# Fitting a nanobody to ribosomal protein uL23

A site that mixes oily and charged side chains poses a double problem: a binder must cover the nonpolar surface while leaving each charge with water or a partner. Large ribosomal subunit protein uL23, from Bacteria candidate phyla, presented such a site to a nanobody. All structures and outcomes here were computed, so better and worse refer to predicted interfaces rather than measured affinities.

Target sequence: MAKTLIHRPVISEKSISQGTVNKYTFVVDKSASKPLIADAIAKLFKVTVEDVRIINQRGKLKRFRRVLAKRSDRKKAVVTLKSGDRIALFEENK

Starting nanobody: EVQLVESGGGVVQPGGSLRLSCVASRIGSSLYLVAWYRQTPGNQRDWLATIFIDGVAEYADSVKGRFTVSRDNAKNTVYLQMNSLRPEDTALYYCRDKLTGYWGQGTLVTVSS

Predicted complex (target, then binder):
């Protein structure tokens, strides 16, 4: 079974406002490359992907009740779509 | 074309439990984002819970702590475990593939003594 490359959308006030300029942010698998992400998004949402930018979020060390802990690293992708294409998932919860 | 089939509904006493299933009938469907809803006659469908393909879940306050959504990706199935059922949980329960917007046919849950 193929590994799921696109884990979930990132829904926030910032990511919703980016949708007005055709940019959409996803949590992606750490193994995913830009071409693989573009292909997966295009197939999943039936859209044309013009650009993919990778964001590698390193986990921060946090002190929580005397315990030093590191948050997990996360990989995100900001995907730019062709003008006129949209991803409706960012209109959430109805 | 993805079709969703709900199952597992039935008649149960107050305080009882039921487990609903939502199966995608088309091979190759990923069930990327699935949500559960319920509807009583004359009312709009109420959102209950959402589960992402990676297993992360969100819940409506009205069911949090009593309902649990889970998934088995190998079986392309999403489950809704309903515990501590009450008469007001009586409704037609639907799963929805939020990627396509299509609804299943619904499975009836009746909670009565």
């Amino acid at each position: 079974m193929a590994k799921t490359l696109i884990h979930r959308p990132v829904i926030s006030e910032k990511s919703i406002s980016q949708g007005t300029v055709n940019k959409y942010t996803f949590v992606v698998d750490k193994s995913a490359s830009k071409p693989l992400i573009a292909d997966a998004i295009a197939k999943l949402f039936k859209v044309t992907v013009e650009d993919v930018r990778i964001i590698n979020q390193r986990g921060k060390l946090k002190r929580f009740r005397r315990v030093l802990a590191k948050r997990s690293d996360r990989k995100k992708a900001v995907v730019t779509l062709k003008s006129g294409d949209r991803i409706a998932l960012f209109e959430e919860n109805k | 074309e993805v079709q969703l089939v709900e199952s597992g509904g039935g008649v149960v006493q107050p305080g009882g439990s039921l487990r609903l299933s939502c199966v995608a009938s088309r091979i190759g469907s990923s069930l990327y984002l699935v949500a559960w809803y319920r509807q009583t006659p004359g009312n709009q469908r109420d959102w209950l819970a959402t589960i992402f393909i990676d297993g992360v879940a969100e819940y409506a306050d009205s069911v949090k702590g009593r309902f649990t959504v889970s998934r088995d990706n190998a079986k392309n199935t999403v489950y809704l475990q309903m515990n501590s059922l009450r008469p007001e949980d009586t409704a037609l329960y639907y799963c929805r593939d939020k990627l396509t917007g299509y609804w299943g046919q619904g499975t009836l849950v009746t909670v009565s003594s």

Numbering is sequential along each chain. Initially, the binder's CDR1 laid Y32 against target I6, H7, P9, L44 and L89, and L33 against L89. In CDR2, F52 touched target R8 and P9, I53 met T4 and H7, and D54 touched H7 and paired with R8. In CDR3, K98 paired with target E92, and L99 rested on L44 and F45. Framework Y37 hydrogen-bonded to the backbone of target K94.

## The charges at target E92 and R8

Changing the binder's K to R at position 98 helped predicted binding. Arginine kept the salt bridge with target E92, added a hydrogen bond to its backbone, and lay against L89 and K94, while binder L33 gained contact with target P9. The broad guanidinium group, rich in hydrogen-bond donors, probably reached partners that lysine could not. This design became the current lead.

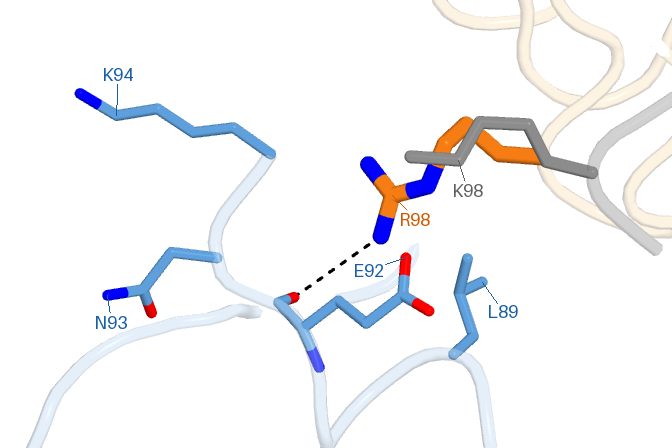
K to R at position 98 near target L89, E92, N93 and K94, with the old side chain gray, the new one orange and target residues blue. In every panel, a dashed line is a polar contact in that particular model; the text counts only contacts that most of the models share.

As a variant of the current lead, V to S at position 56 was predicted to be a far weaker binder. Valine had leaned on target R8, and with serine no reliable binding arrangement emerged. A small polar group may have covered arginine's hydrocarbon stem poorly.

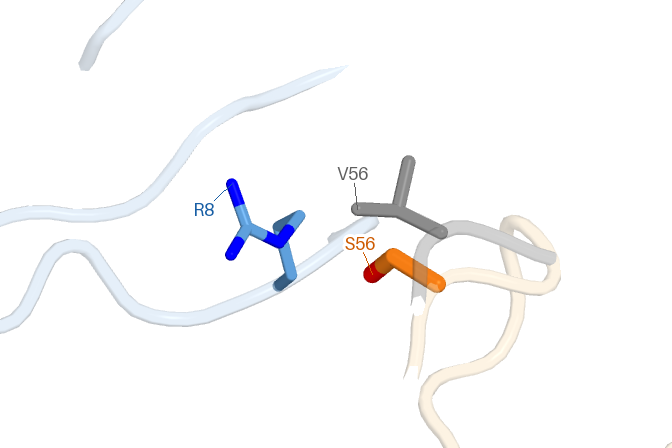
V to S at position 56, beside target R8.

Predicted affinity fell sharply with D to A at position 54. Aspartate had touched target H7 and R8 and formed a salt bridge with the latter. The alanine design could not be placed with confidence, plausibly because R8 had lost its counter-charge.

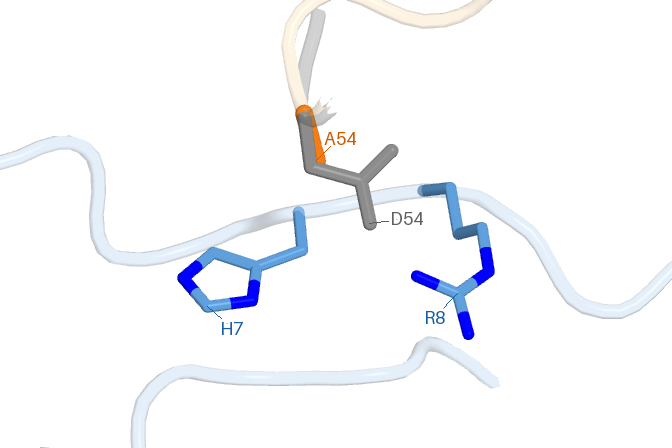
D to A at position 54, laid onto the earlier pose beside target H7 and R8.

With R to Q at position 96, modelled binding deteriorated greatly. Arginine had formed a salt bridge with target E92, which neutral glutamine cannot do, and that loss may explain why the complex became uncertain. The current lead still carried only the substitution at position 98.

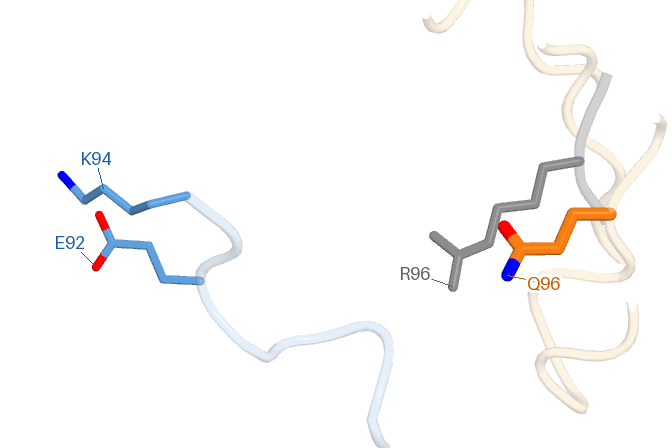
R to Q at position 96, near target E92 and K94.

## The surface around target P9 and L89

The substitution of L to M at position 33 helped predicted binding. Methionine touched target P9 and L89 just as leucine had, while binder I53 lost contact with target H7, and binder R98 with target K94. These contacts did not explain the gain, though a flexible, unbranched chain may have fitted more comfortably. M33 joined R98 in the current lead.

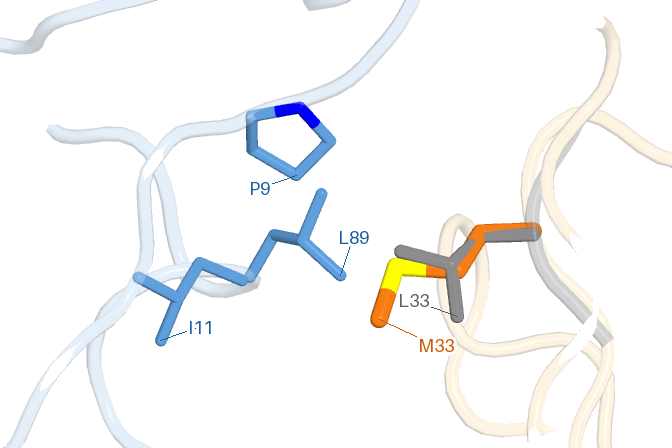
L to M at position 33, with target P9, I11 and L89.

The design with Y to E at position 32 was a much weaker binder in the predictions. Tyrosine had hydrogen-bonded to the backbone of target I6 and nestled against I6, P9, L44 and L89. Glutamate gave no dependable complex, probably because burying a charge among these nonpolar residues was costly.

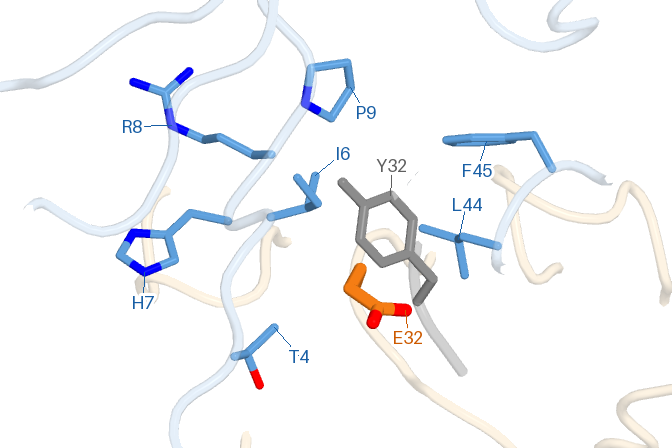
Y to E at position 32, with target residues including I6, P9 and L44.

Computed affinity dropped steeply with F to D at position 52. The phenyl ring had lain across target R8 and P9, and without it the binder's placement was unresolved. An acid near arginine might seem attractive, but it apparently could not replace that flat packing surface.

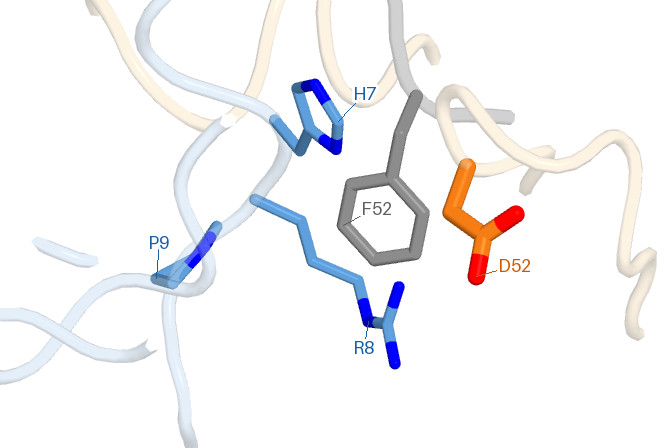
F to D at position 52, with target H7, R8 and P9.

## CDR3 beside target L89 and F45

With R to S at position 98, predicted binding deteriorated severely. In the current lead, arginine rested on target L89 and hydrogen-bonded to the backbones of L89 and E92. Serine was presumably too short to span that distance, and no convincing arrangement was found.

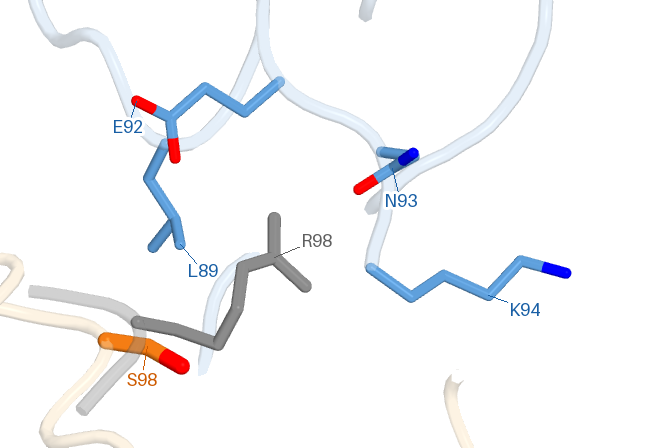
R to S at position 98, with target L89, E92, N93 and K94.

Changing L to I at position 99 hurt predicted binding. Both isomers touched target F45, so the contacts left the decline unexplained. Isoleucine branches closer to the backbone, which may have suited this loop less well.

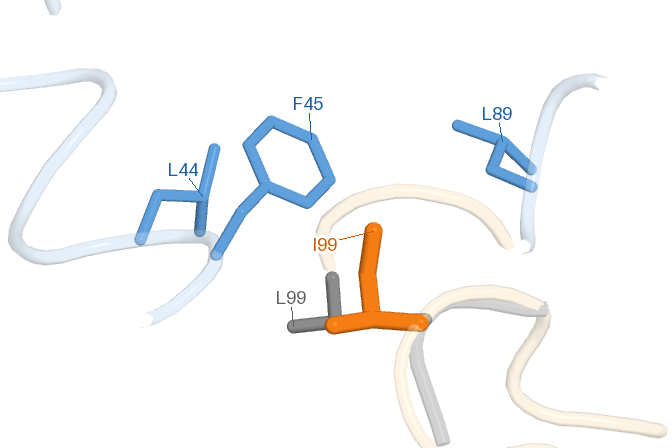
L to I at position 99, with target L44, F45 and L89.

As a variant of the current lead, R to L at position 98 was expected to bind far more weakly. Its position on the target was uncertain. Leucine offered nonpolar bulk for target L89, but its side chain could not donate arginine's hydrogen bonds to the L89 and E92 backbones. Taken with lysine and serine, this suggested a need for both reach and multiple donors.

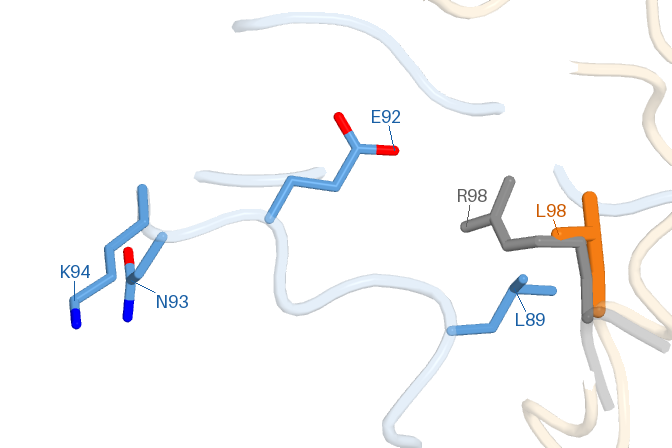
R to L at position 98, with target L89, E92, N93 and K94.

## CDR1 and the nonpolar patch

Predicted affinity went far down with Y to L at position 32. Tyrosine had bonded to the target I6 backbone and covered the patch from P9 to L44 and L89, whereas the leucine design found no well-defined placement. Hydrophobicity alone therefore seemed insufficient.

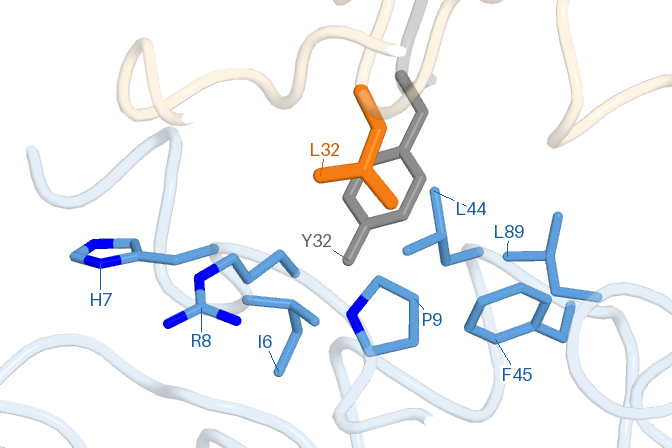
Y to L at position 32, with target residues including I6, P9, L44 and L89.

With M to A at position 33, modelled binding deteriorated. Methionine had touched target P9 and L89, but alanine made no lasting contact, and binder R98 lost its hydrogen bond to the L89 backbone. Binder Y37 gained a bond to the target K94 backbone and binder L99 reached target L44, apparently without compensating. The current lead kept M33 and R98.

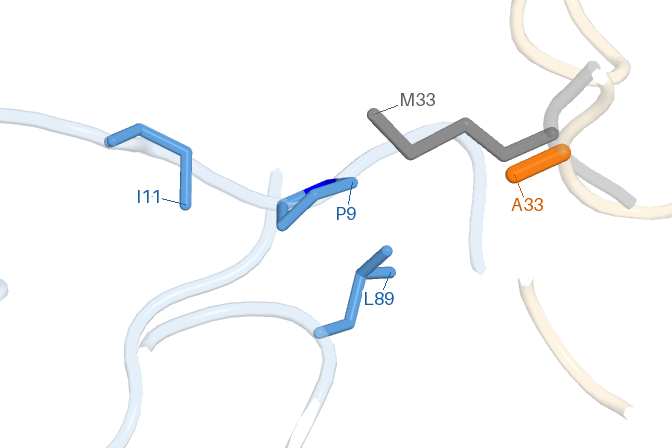
M to A at position 33, with target P9, I11 and L89.

The substitution of Y to W at position 32 helped predicted binding. Tryptophan preserved tyrosine's packing and its hydrogen bond to the target I6 backbone, and extended to H7, R8, F26 and F45. Binder I53, D54 and L99 also gained packing against target H7, R8 and L44, respectively. The larger indole probably filled the patch better while still supplying a ring and a donor, which glutamate and leucine lacked. W32 was carried into the current lead.

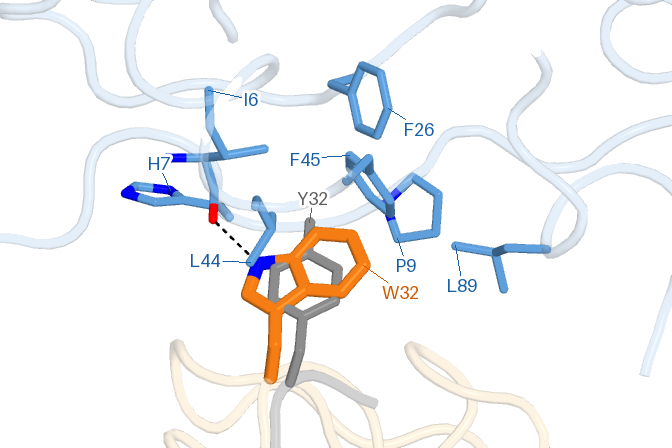
Y to W at position 32, with target I6, H7, P9, F26, L44, F45 and L89.

## The flanks at target R8, P9 and E92

The design with F to V at position 52 was predicted to bind much more weakly than this lead. Phenylalanine had covered target R8 and P9, while valine yielded no trustworthy complex. Although nonpolar, it was probably too small to do the same job.

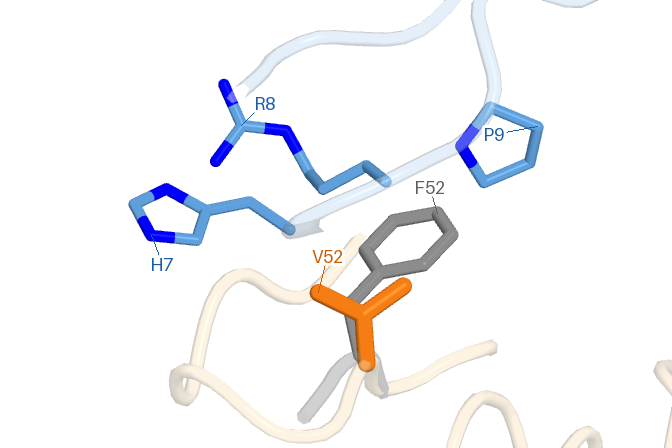
F to V at position 52, laid onto the earlier pose beside target H7, R8 and P9.

Computed affinity plunged with F to E at position 52. The binder adopted a different orientation, in which glutamate made no consistent target contact in place of the ring's packing on R8 and P9. As with aspartate, negative charge seemed a poor exchange for an aromatic face.

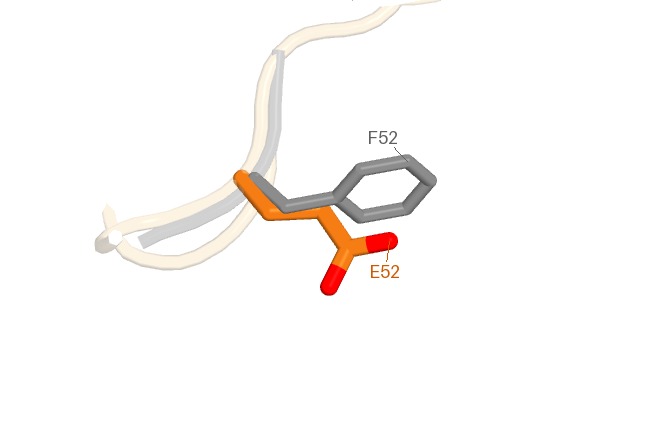
F to E at position 52, with the old binder laid onto the new pose and no target residue near enough to draw.

With R to F at position 96, predicted binding deteriorated. The salt bridge with target E92 vanished, and phenylalanine found no stable partner. Binder R98 also lost its bond to the E92 backbone, and target K94 lost its packing with binder W47 and its salt bridge with binder E58. Both neutral replacements thus pointed to a need for positive charge, though the contacts did not explain why glutamate had cost more in an earlier lead.

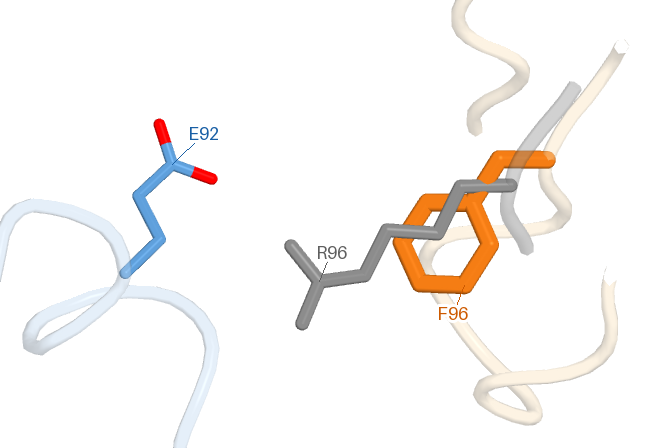
R to F at position 96, beside target E92.

Changing F to I at position 52 badly hurt predicted binding. No credible arrangement replaced the one with phenylalanine against target R8 and P9. Even a sizeable aliphatic group fell short, suggesting that the ring's flat shape mattered, and the current lead kept F52.

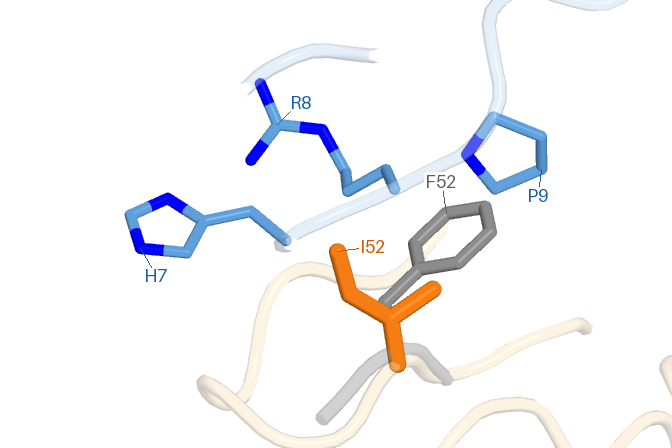
F to I at position 52, laid onto the earlier pose beside target H7, R8 and P9.

## The interface as a whole

The best design combined Y to W at position 32, L to M at position 33 and K to R at position 98. It was predicted to bind far better than the starting nanobody, although confidence in its interface was only moderate.

Final sequence: EVQLVESGGGVVQPGGSLRLSCVASRIGSSLWMVAWYRQTPGNQRDWLATIFIDGVAEYADSVKGRFTVSRDNAKNTVYLQMNSLRPEDTALYYCRDRLTGYWGQGTLVTVSS

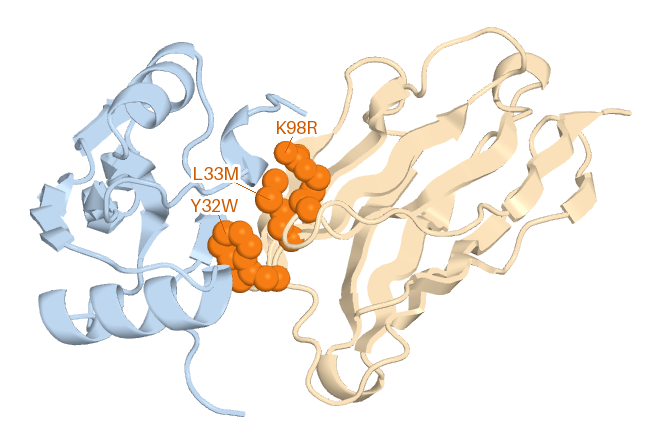
The whole final complex, with the target pale blue, the binder pale orange and side chains that differ from the start as orange spheres.

The predictions favored a nonpolar center flanked by complementary charges. At the center, binder position 32 did best with a large aromatic side chain able to hydrogen-bond to the target I6 backbone. Around it, they preferred methionine at 33 against target P9 and L89, phenylalanine at 52 across R8 and P9, and leucine at 99 against L44 and F45. On the flanks, they favored binder D54 and V56 beside target R8, binder R96 paired with target E92, and binder R98 reaching the target backbone at L89 and E92.

The predictions argued against acidic or aliphatic replacements for the rings at 32 and 52, against removing the charges at 54, 96 or 98, and against alanine at 33, serine at 56 or isoleucine at 99.